User: What surface of methionyl-tRNA formyltransferase does this 84-residue minibinder cover?

Target: MTLRIVVVTQDDPFYVPHFFDKFFEAIPADVEIERVVLLEPFNESFPALVRRMYRLYGLTNFVRRGVSYVGRTVADAIGMGKYSVESVAANHNIPVTERESINTDAFVESITEVNVDVILSVSAPEIFDEAVLNAPVWGCLNVHTSELPKYRGMLPTFWALYHGENEVGVTVHTMVEDIDQGKIVRQRTFSIDGMALDEIIIQGKRTGGKLAADALKDISNGTEDLRLMEGESSYFSFPTAEHRRELQRQGGKLL

Starting binder: MTEKELMKMFSIHSEEYGKPSEEEKKKHSEENAYEEEDLEEPKAFLERFIKENEGSKNPMILTLLAFFTYVANDMKKMLEEQKQ

Computed backbone of the complex, before any changes:
């Protein structure tokens, strides 16, 4: 059957576009992308975001990130790069809209009026409330860059690297009100030997894009096999500067 | 460079789903300060970069100057608060 989907995400010049590049390339013909919805980044003050990123990167990498941002923005503006979700979506003729929030009656109505089957969350900066979770005909999916139930929470790729993992997982899973009750639709791992955190995040997004397309194909065919999240569970908040310094002492690299 | 553009530059790390607990909200808020770091050396570095490049006409450098000026001023503000 044909699935109608809405994708909820945020934009950035470093990582999320890599998800969409692979996702649009892999999406089956019987999955129709109604639109991509861009949310405002983080519900936090801008000074708090800057401080958090400085803490994550340290001075040298923070400066390098700034330089890279400017370069990617220029490349994207002159058509030489794919450094935004908007530019990648435009190349595939996928509509993009912007919203401050999806937790509104207007958004829920836009989903139910046209019988959207699936809402796919890709690094969405807003927690879906009950009305949004229940609005699509089939349900909501999220893409998380870990082997769930391990490394729940923020920046799971950092924590996998910090704990000395040789592989990083990517999980496409259902979203429900009780996050412990979400089920795996598809999951796979990739090797991270010798990779910096930046490279691992990019590979995670690319792997996630293909994996999400495969999950949606399963759902469109009625062949999805939903699995309970079993095994050791863990949760991590955003890394502190002390965590970053320890990663670096172990030989890990951020960029 | 606008605040919105700067926020896009750094907005990439949330993969949370569901509702965060009150403990997680509190922990996240407490972890968003510079206070865990010595800010004197980083501030001095940024101020030197700004001074050495303040006459530039290069659009990329001008964008970096705007961003680093913002960050250096925020570090200065935090250092003033720590002295109280």
């Amino acid at each position: 059957m044909t699935l109608r989907i809405v994708v909820v995400t945020q934009d950035d010049p470093f990582y999320v576009p890599h998800f969409f590049d692979k996702f649009f390339e892999a999406i089956p013909a019987d999955v129709e992308i109604e639109r991509v919805v861009l949310l405002e980044p983080f519900n936090e003050s801008f000074p708090a975001l800057v401080r958090r990123m400085y803490r994550l990167y340290g001075l040298t990498n923070f400066v390098r990130r700034g330089v890279s941002y400017v370069g990617r923005t220029v490349a994207d503006a002159i058509g030489m790069g794919k450094y935004s979700v908007e530019s990648v979506a435009a190349n595939h003729n996928i509509p993009v809209t912007e919203r401050e929030s999806i937790n509104t009656d207007a958004f829920v109505e836009s989903i139910t009026e046209v019988n959207v089957d699936v809402i796919l969350s890709v690094s969405a900066p807003e927690i879906f409330d009950e009305a949004v979770l229940n609005a699509p005909v089939w349900g909501c999916l999220n893409v998380h860059t870990s082997e769930l139930p391990k490394y729940r929470g923020m920046l799971p790729t950092f924590w996998a690297l910090y704990h000395g993992e040789n592989e990083v997982g990517v999980t496409v899973h259902t979203m429900v009100e009780d996050i412990d009750q979400g089920k795996i639709v598809r999951q796979r791992t990739f090797s991270i030997d010798g990779m910096a955190l930046d490279e691992i995040i990019i590979q995670g997004k690319r792997t996630g894009g293909k994996l999400a397309a495969d999950a949606l194909k399963d759902i469109s065919n009625g062949t999805e096999d939903l699995r309970l999240m079993e095994g050791e569970s863990s949760y991590f908040s955003f890394p502190t500067a002390e965590h970053r310094r320890e990663l670096q002492r172990q030989g890990g690299k951020l960029l | 460079m606008t605040e919105k553009e700067l926020m896009k530059m750094f907005s990439i790390h949330s993969e949370e789903y569901g509702k965060p607990s009150e403990e997680e909200k509190k922990k996240h808020s407490e972890e968003n300060a510079y206070e865990e770091e010595d800010l004197e050396e980083p501030k001095a570095f940024l101020e030197r970069f700004i001074k050495e490049n303040e006459g530039s006409k290069n659009p990329m450098i001008l964008t970096l100057l705007a961003f680093f000026t913002y960050v250096a001023n925020d570090m200065k503000k935090m250092l003033e608060e720590q002295k109280q």

Expert: It covers a hydrophobic helical face that includes target Phe46, Tyr54, Leu59, Phe62 and Val70, bordered by Arg51 and Arg55. Binder helices 1 and 4 supply most of the contact, and helix 1 reaches toward the target loop carrying Met154. All structures and binding effects described here are predictions, and however reasonable they seem, none has been measured.

User: Taking this as the template, the best design so far, what does P20D/F68P do?

Expert: Binder Pro20, in a loop, touches target Ile127, and Phe68 in helix 4 touches target Val63. The pair is computed to be unfavorable, so the template stays. No reliable binding mode emerges. Proline may disrupt helix 4, but the two effects cannot be separated.

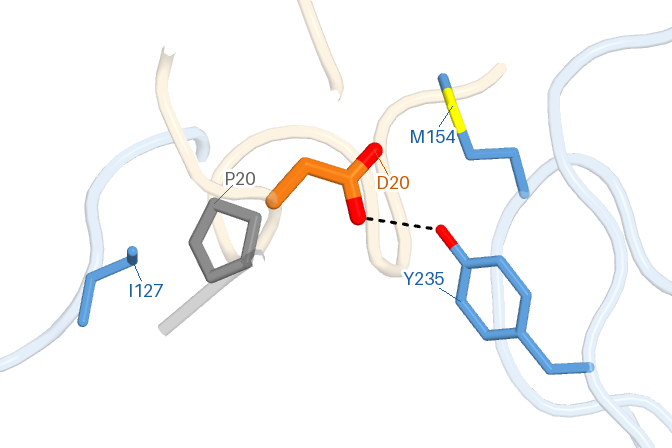
P20D is shown near target Ile127, Met154 and Tyr235, with the old side chain gray, the new one orange and target residues blue. The close-ups each come from a single predicted structure, whose polar contacts are dashed; the text goes by what most predictions agree on, which may be fewer bonds.

User: And P20L alone?

Expert: This replaces the same proline beside target Ile127. Predicted affinity increases, and the mutant becomes the template. Leu20 meets target Met154, and the binder shifts, its His13 gaining hydrogen bonds to target Arg52 and Tyr57. A more flexible loop with a hydrophobic anchor may permit a better fit.

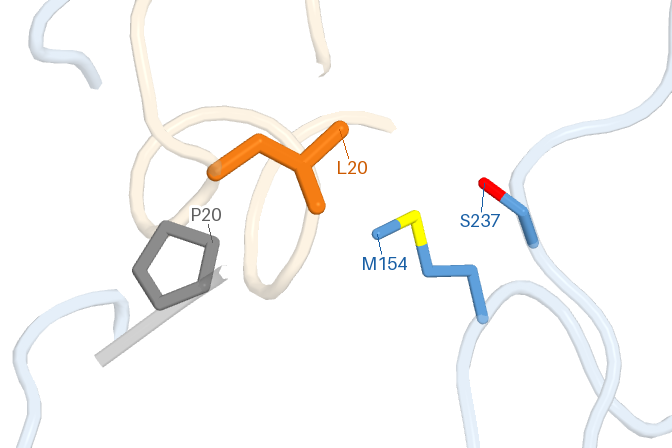
P20L is shown with target Met154 and Ser237, the old binder overlaid on the new pose.

User: What about M60A/M78E?

Expert: In helix 4, Met60 rests on target Val70 and Met78 on target Arg51. The calculation favors the pair, and both are carried forward. Ala60 only grazes Val70, while Glu78 forms a salt bridge with Arg51, which loses its bridge to binder Asp74. The new charge pairing may help, though neither substitution is tested alone.

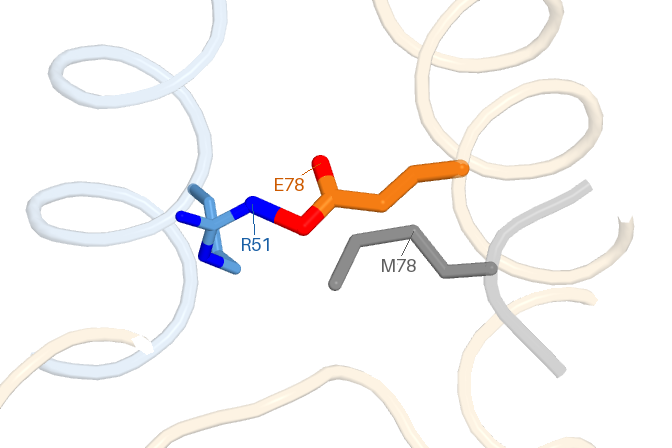
M78E is shown beside target Arg51.

User: How does E3W fare?

Expert: Glu3 in helix 1 lies against target Phe46. Predicted affinity is about the same, so Glu3 stays. Tryptophan touches the same ring, and its extra bulk apparently adds little.

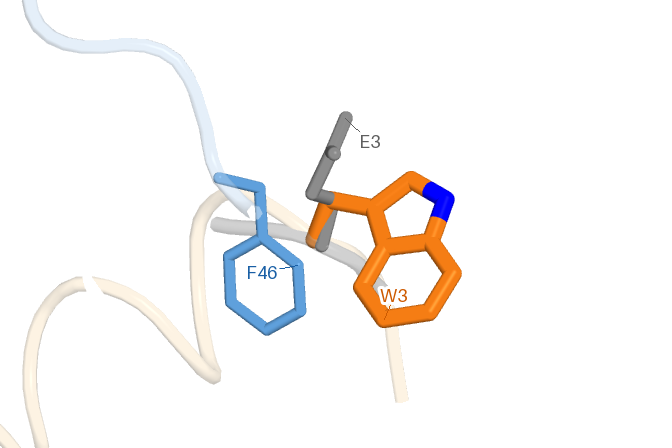
E3W is shown beside target Phe46.

User: And F10L?

Expert: Phe10 in helix 1 sits among target Leu49, Met53 and Phe62. The substitution is computed to be neutral and is not kept. Leucine reaches target Phe46, Leu49, Val50 and Phe62, suggesting that this patch accepts aliphatic as well as aromatic side chains.

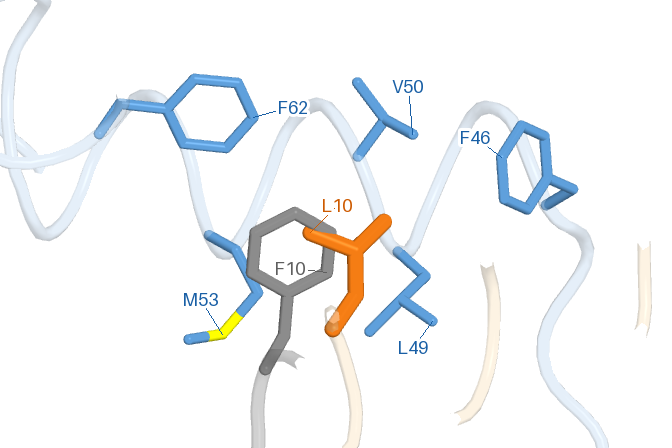
F10L is shown among target Phe46, Leu49, Val50, Met53 and Phe62.

User: What does D74Q do?

Expert: Asp74 in helix 4 now touches target Pro47. The substitution is computed to be favorable and joins the template. Glutamine keeps that contact, and binder Glu35 gains one with target Arg55. A longer, uncharged side chain may suit the nonpolar proline ring better.

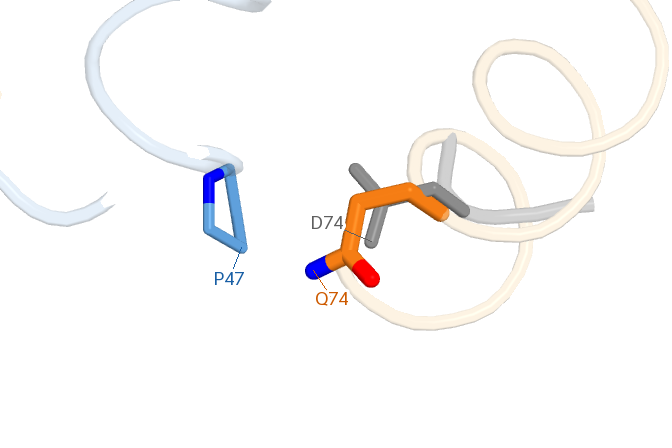
D74Q is shown beside target Pro47.

User: What happens with F10M/E16L?

Expert: In helix 1, Phe10 contacts target Leu49 and Phe62, while Glu16 touches target Met154 near the like-charged Asp180. Predicted affinity decreases sharply, and neither substitution is kept. The complex cannot be modelled with confidence, and either change could be responsible.

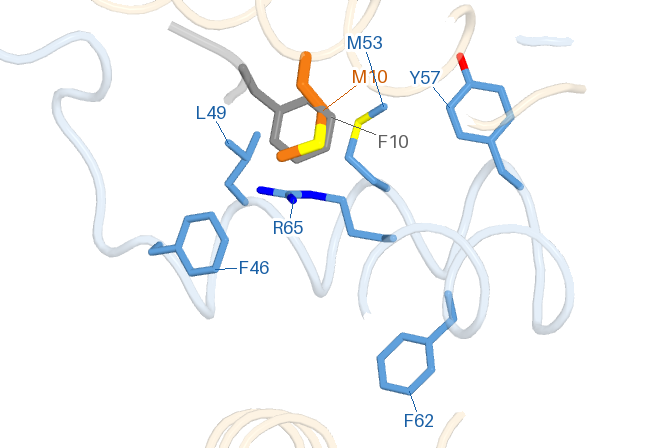
F10M is shown among target residues including Leu49, Met53 and Phe62.

User: And Y17P?

Expert: Tyr17, late in helix 1, contacts target Glu44, Arg52, Met154 and Phe238. The calculation strongly disfavors this mutant and finds no dependable pose. Proline removes both the ring and a backbone hydrogen bond donor, so packing and helix geometry may each suffer.

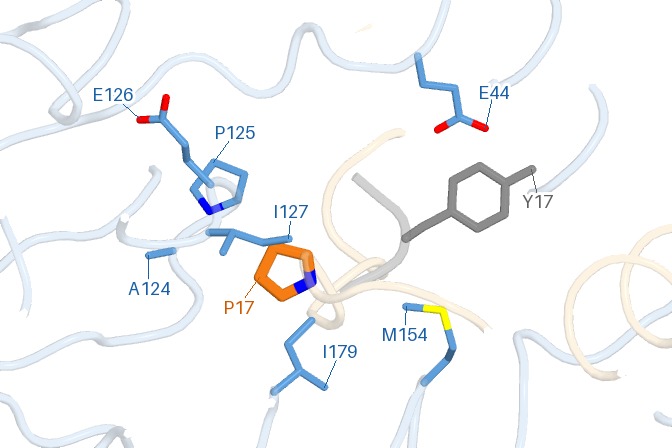
Y17P is overlaid on the template's pose near target Glu44, Ile127 and Met154.

User: What about E16F?

Expert: Binder Glu16 lies against target Met154, close to Asp180. The substitution is computed to be highly unfavorable, leaving the binder's placement uncertain. Relieving charge repulsion might have helped, yet both mutants with a hydrophobic residue here fare badly, hinting that the site prefers a polar one.

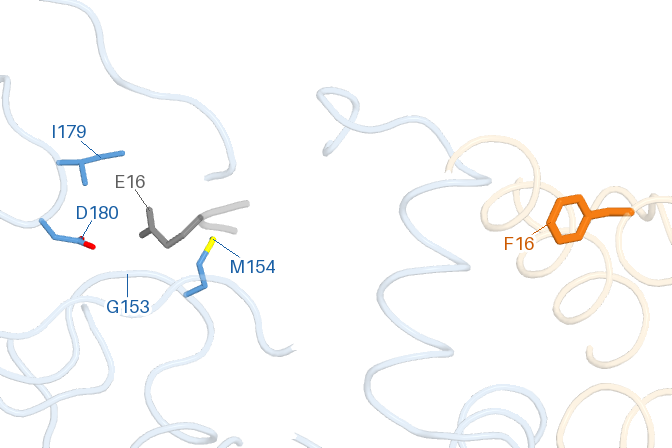
E16F is overlaid on the template's pose near target Gly153, Met154, Ile179 and Asp180.

User: How does I12L compare?

Expert: Ile12 in helix 1 just brushes target Asp12 and Tyr15. Predicted affinity is essentially unchanged, and the template stands. Leucine sits more snugly against Tyr15, but binder Leu64 loses contact with target Gly66, possibly offsetting that gain.

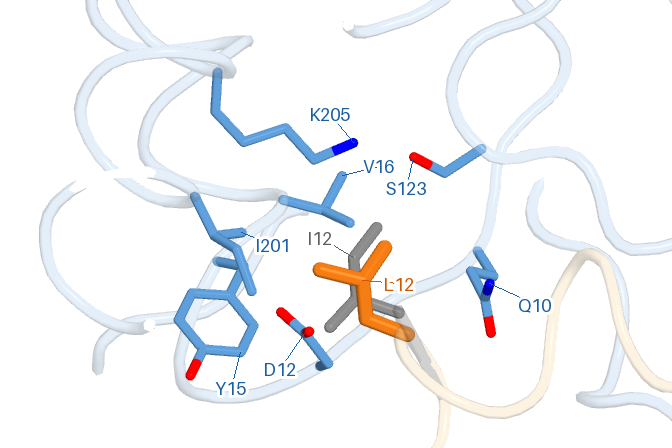
I12L is shown among target residues including Asp12, Tyr15 and Val16.

User: And Y17K?

Expert: This removes the binder ring lying among target Glu44, Arg52, Met154 and Phe238. Predicted affinity decreases steeply, with no trustworthy pose. Lysine suits helices, so its sharing proline's fate suggests that the tyrosine side chain itself matters.

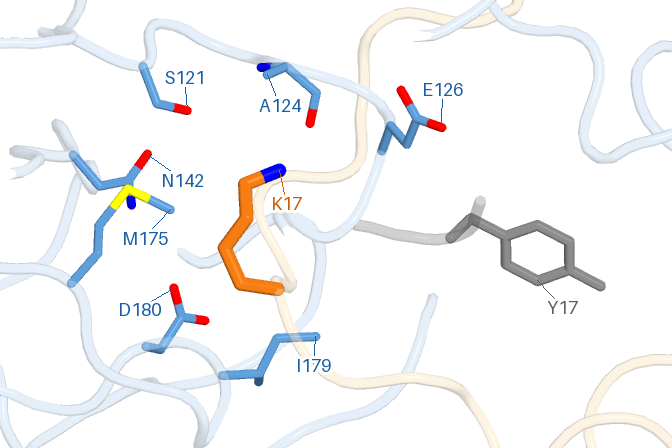
Y17K is overlaid on the template's pose near target Glu126, Ile179 and Asp180.

User: What does H13D do?

Expert: His13 in helix 1 touches target Tyr15, Met53, Leu155 and Phe238, and hydrogen bonds to Arg52 and Tyr57. The calculation finds little difference, so histidine stays. Aspartate retains only the Leu155 contact. The contacts do not explain why losing so much costs so little.

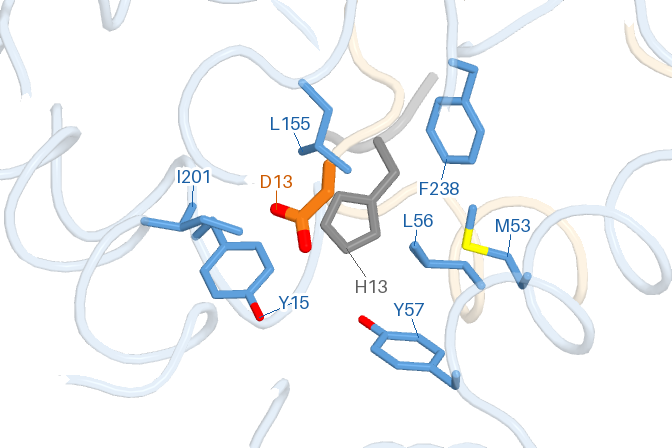
H13D is shown among target residues including Tyr57, Leu155 and Phe238.

User: What about D38S?

Expert: Asp38 in helix 3 makes a backbone hydrogen bond with target Tyr54 and a salt bridge with target Arg55. The mutant is heavily disfavored by the calculation. It has no well-defined placement, plausibly because serine cannot supply the negative charge that pairs with Arg55.

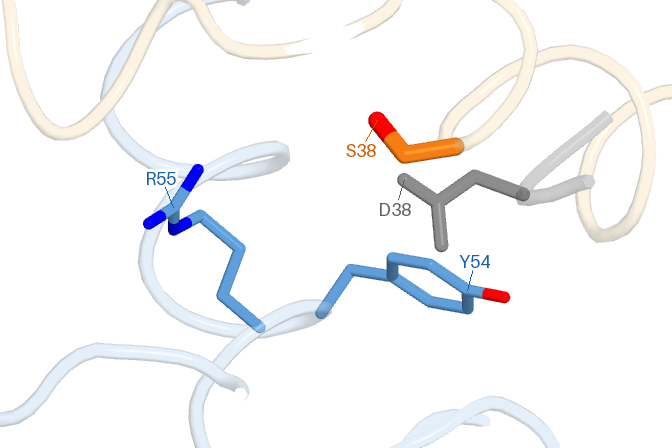
D38S is shown beside target Tyr54 and Arg55.

User: And K25W?

Expert: Lys25 in helix 2 hydrogen bonds to the backbone of target Asn43. Predicted affinity decreases greatly, so lysine stays. The binder shifts, placing Trp25 on target Thr60, and binder His13 and Ser14 lose their hydrogen bonds to target Arg52. The bulky ring probably cannot replace lysine's slender polar link.

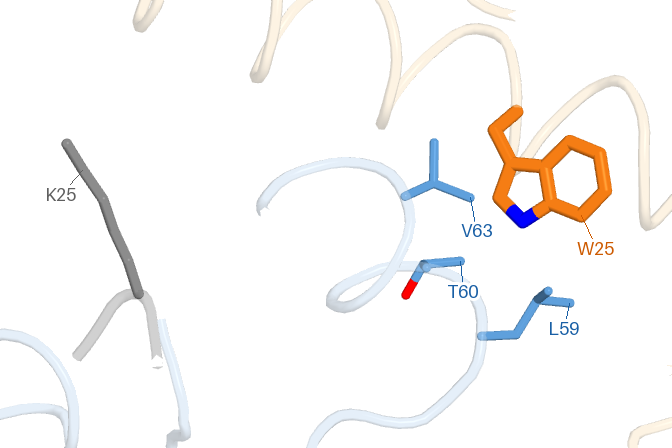
K25W is shown with target Leu59, Thr60 and Val63, the old binder overlaid on the new pose.

User: How does P42M fare?

Expert: Pro42 in helix 3 rests against target Tyr54 and Leu59. The substitution is computed to be strongly favorable, giving a new template. Methionine keeps both partners, while binder Phe45 gains contact with target Leu59 and binder Phe68 with target Phe62. Its flexible side chain may fill the patch better, and removing proline may relax the helix.

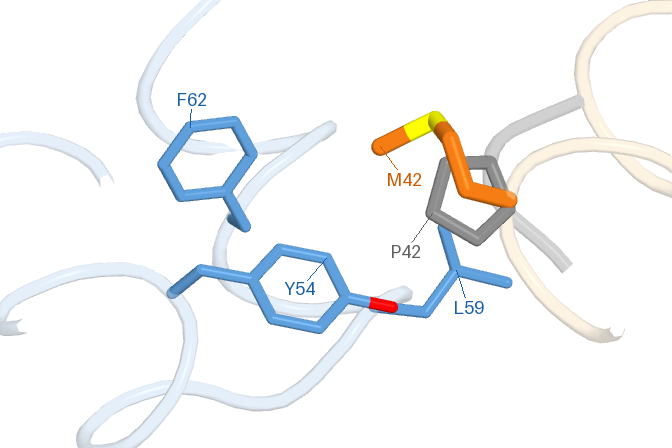
P42M is shown with target Tyr54, Leu59 and Phe62.

User: And Q74N?

Expert: Binder Gln74 lies against target Pro47. Predicted affinity hardly moves, and glutamine is retained. The shorter asparagine scarcely reaches Pro47, so glutamine's advantage over aspartate may owe more to losing the charge than to length.

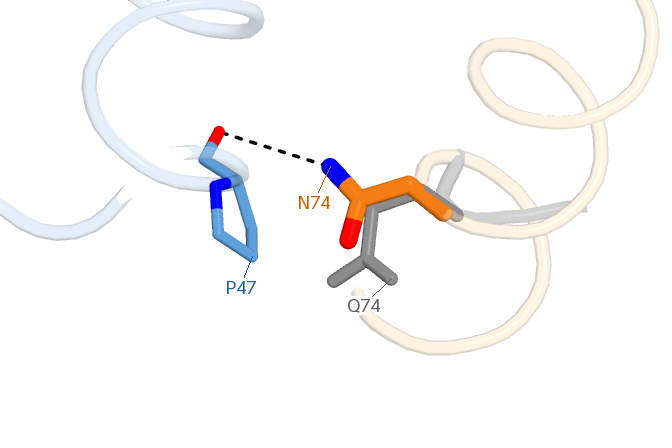
Q74N is shown beside target Pro47.

User: Which design ranks highest overall?

Expert: The template carrying P20L/P42M/M60A/D74Q/M78E does, with a confidently modelled interface and predicted affinity far above the start.

Its sequence: MTEKELMKMFSIHSEEYGKLSEEEKKKHSEENAYEEEDLEEMKAFLERFIKENEGSKNPAILTLLAFFTYVANQMKKELEEQKQ

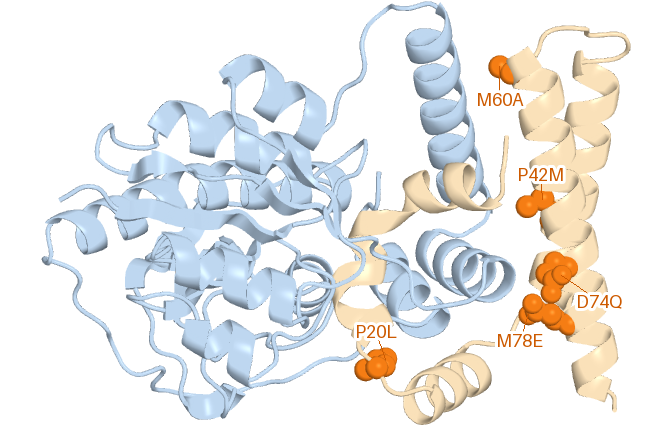
The whole complex is shown with the target pale blue, the binder pale orange and side chains that differ from the start as orange spheres.

User: What does this target want from a binder?

Expert: The predictions favor hydrophobic side chains against its helical face: methionine at binder position 42 for target Tyr54 and Leu59, and phenylalanine or leucine at position 10 for target Leu49 and Phe62. Around target Met154, they favor binder Tyr17 and Leu20.

At the polar border, they favor binder Asp38 facing target Arg55, binder Lys25 reaching target Asn43, and a neutral amide at position 74. Binder Glu78 opposite target Arg51 fits this pattern, though its support comes only in combination with Ala60.

The calculations argue against replacing Tyr17, removing the charge at position 38, placing large hydrophobic residues at 16 or 25, and probably putting proline into the contacting helices. Binder positions 3, 12 and 13 tolerate the substitutions tried, without predicted gain.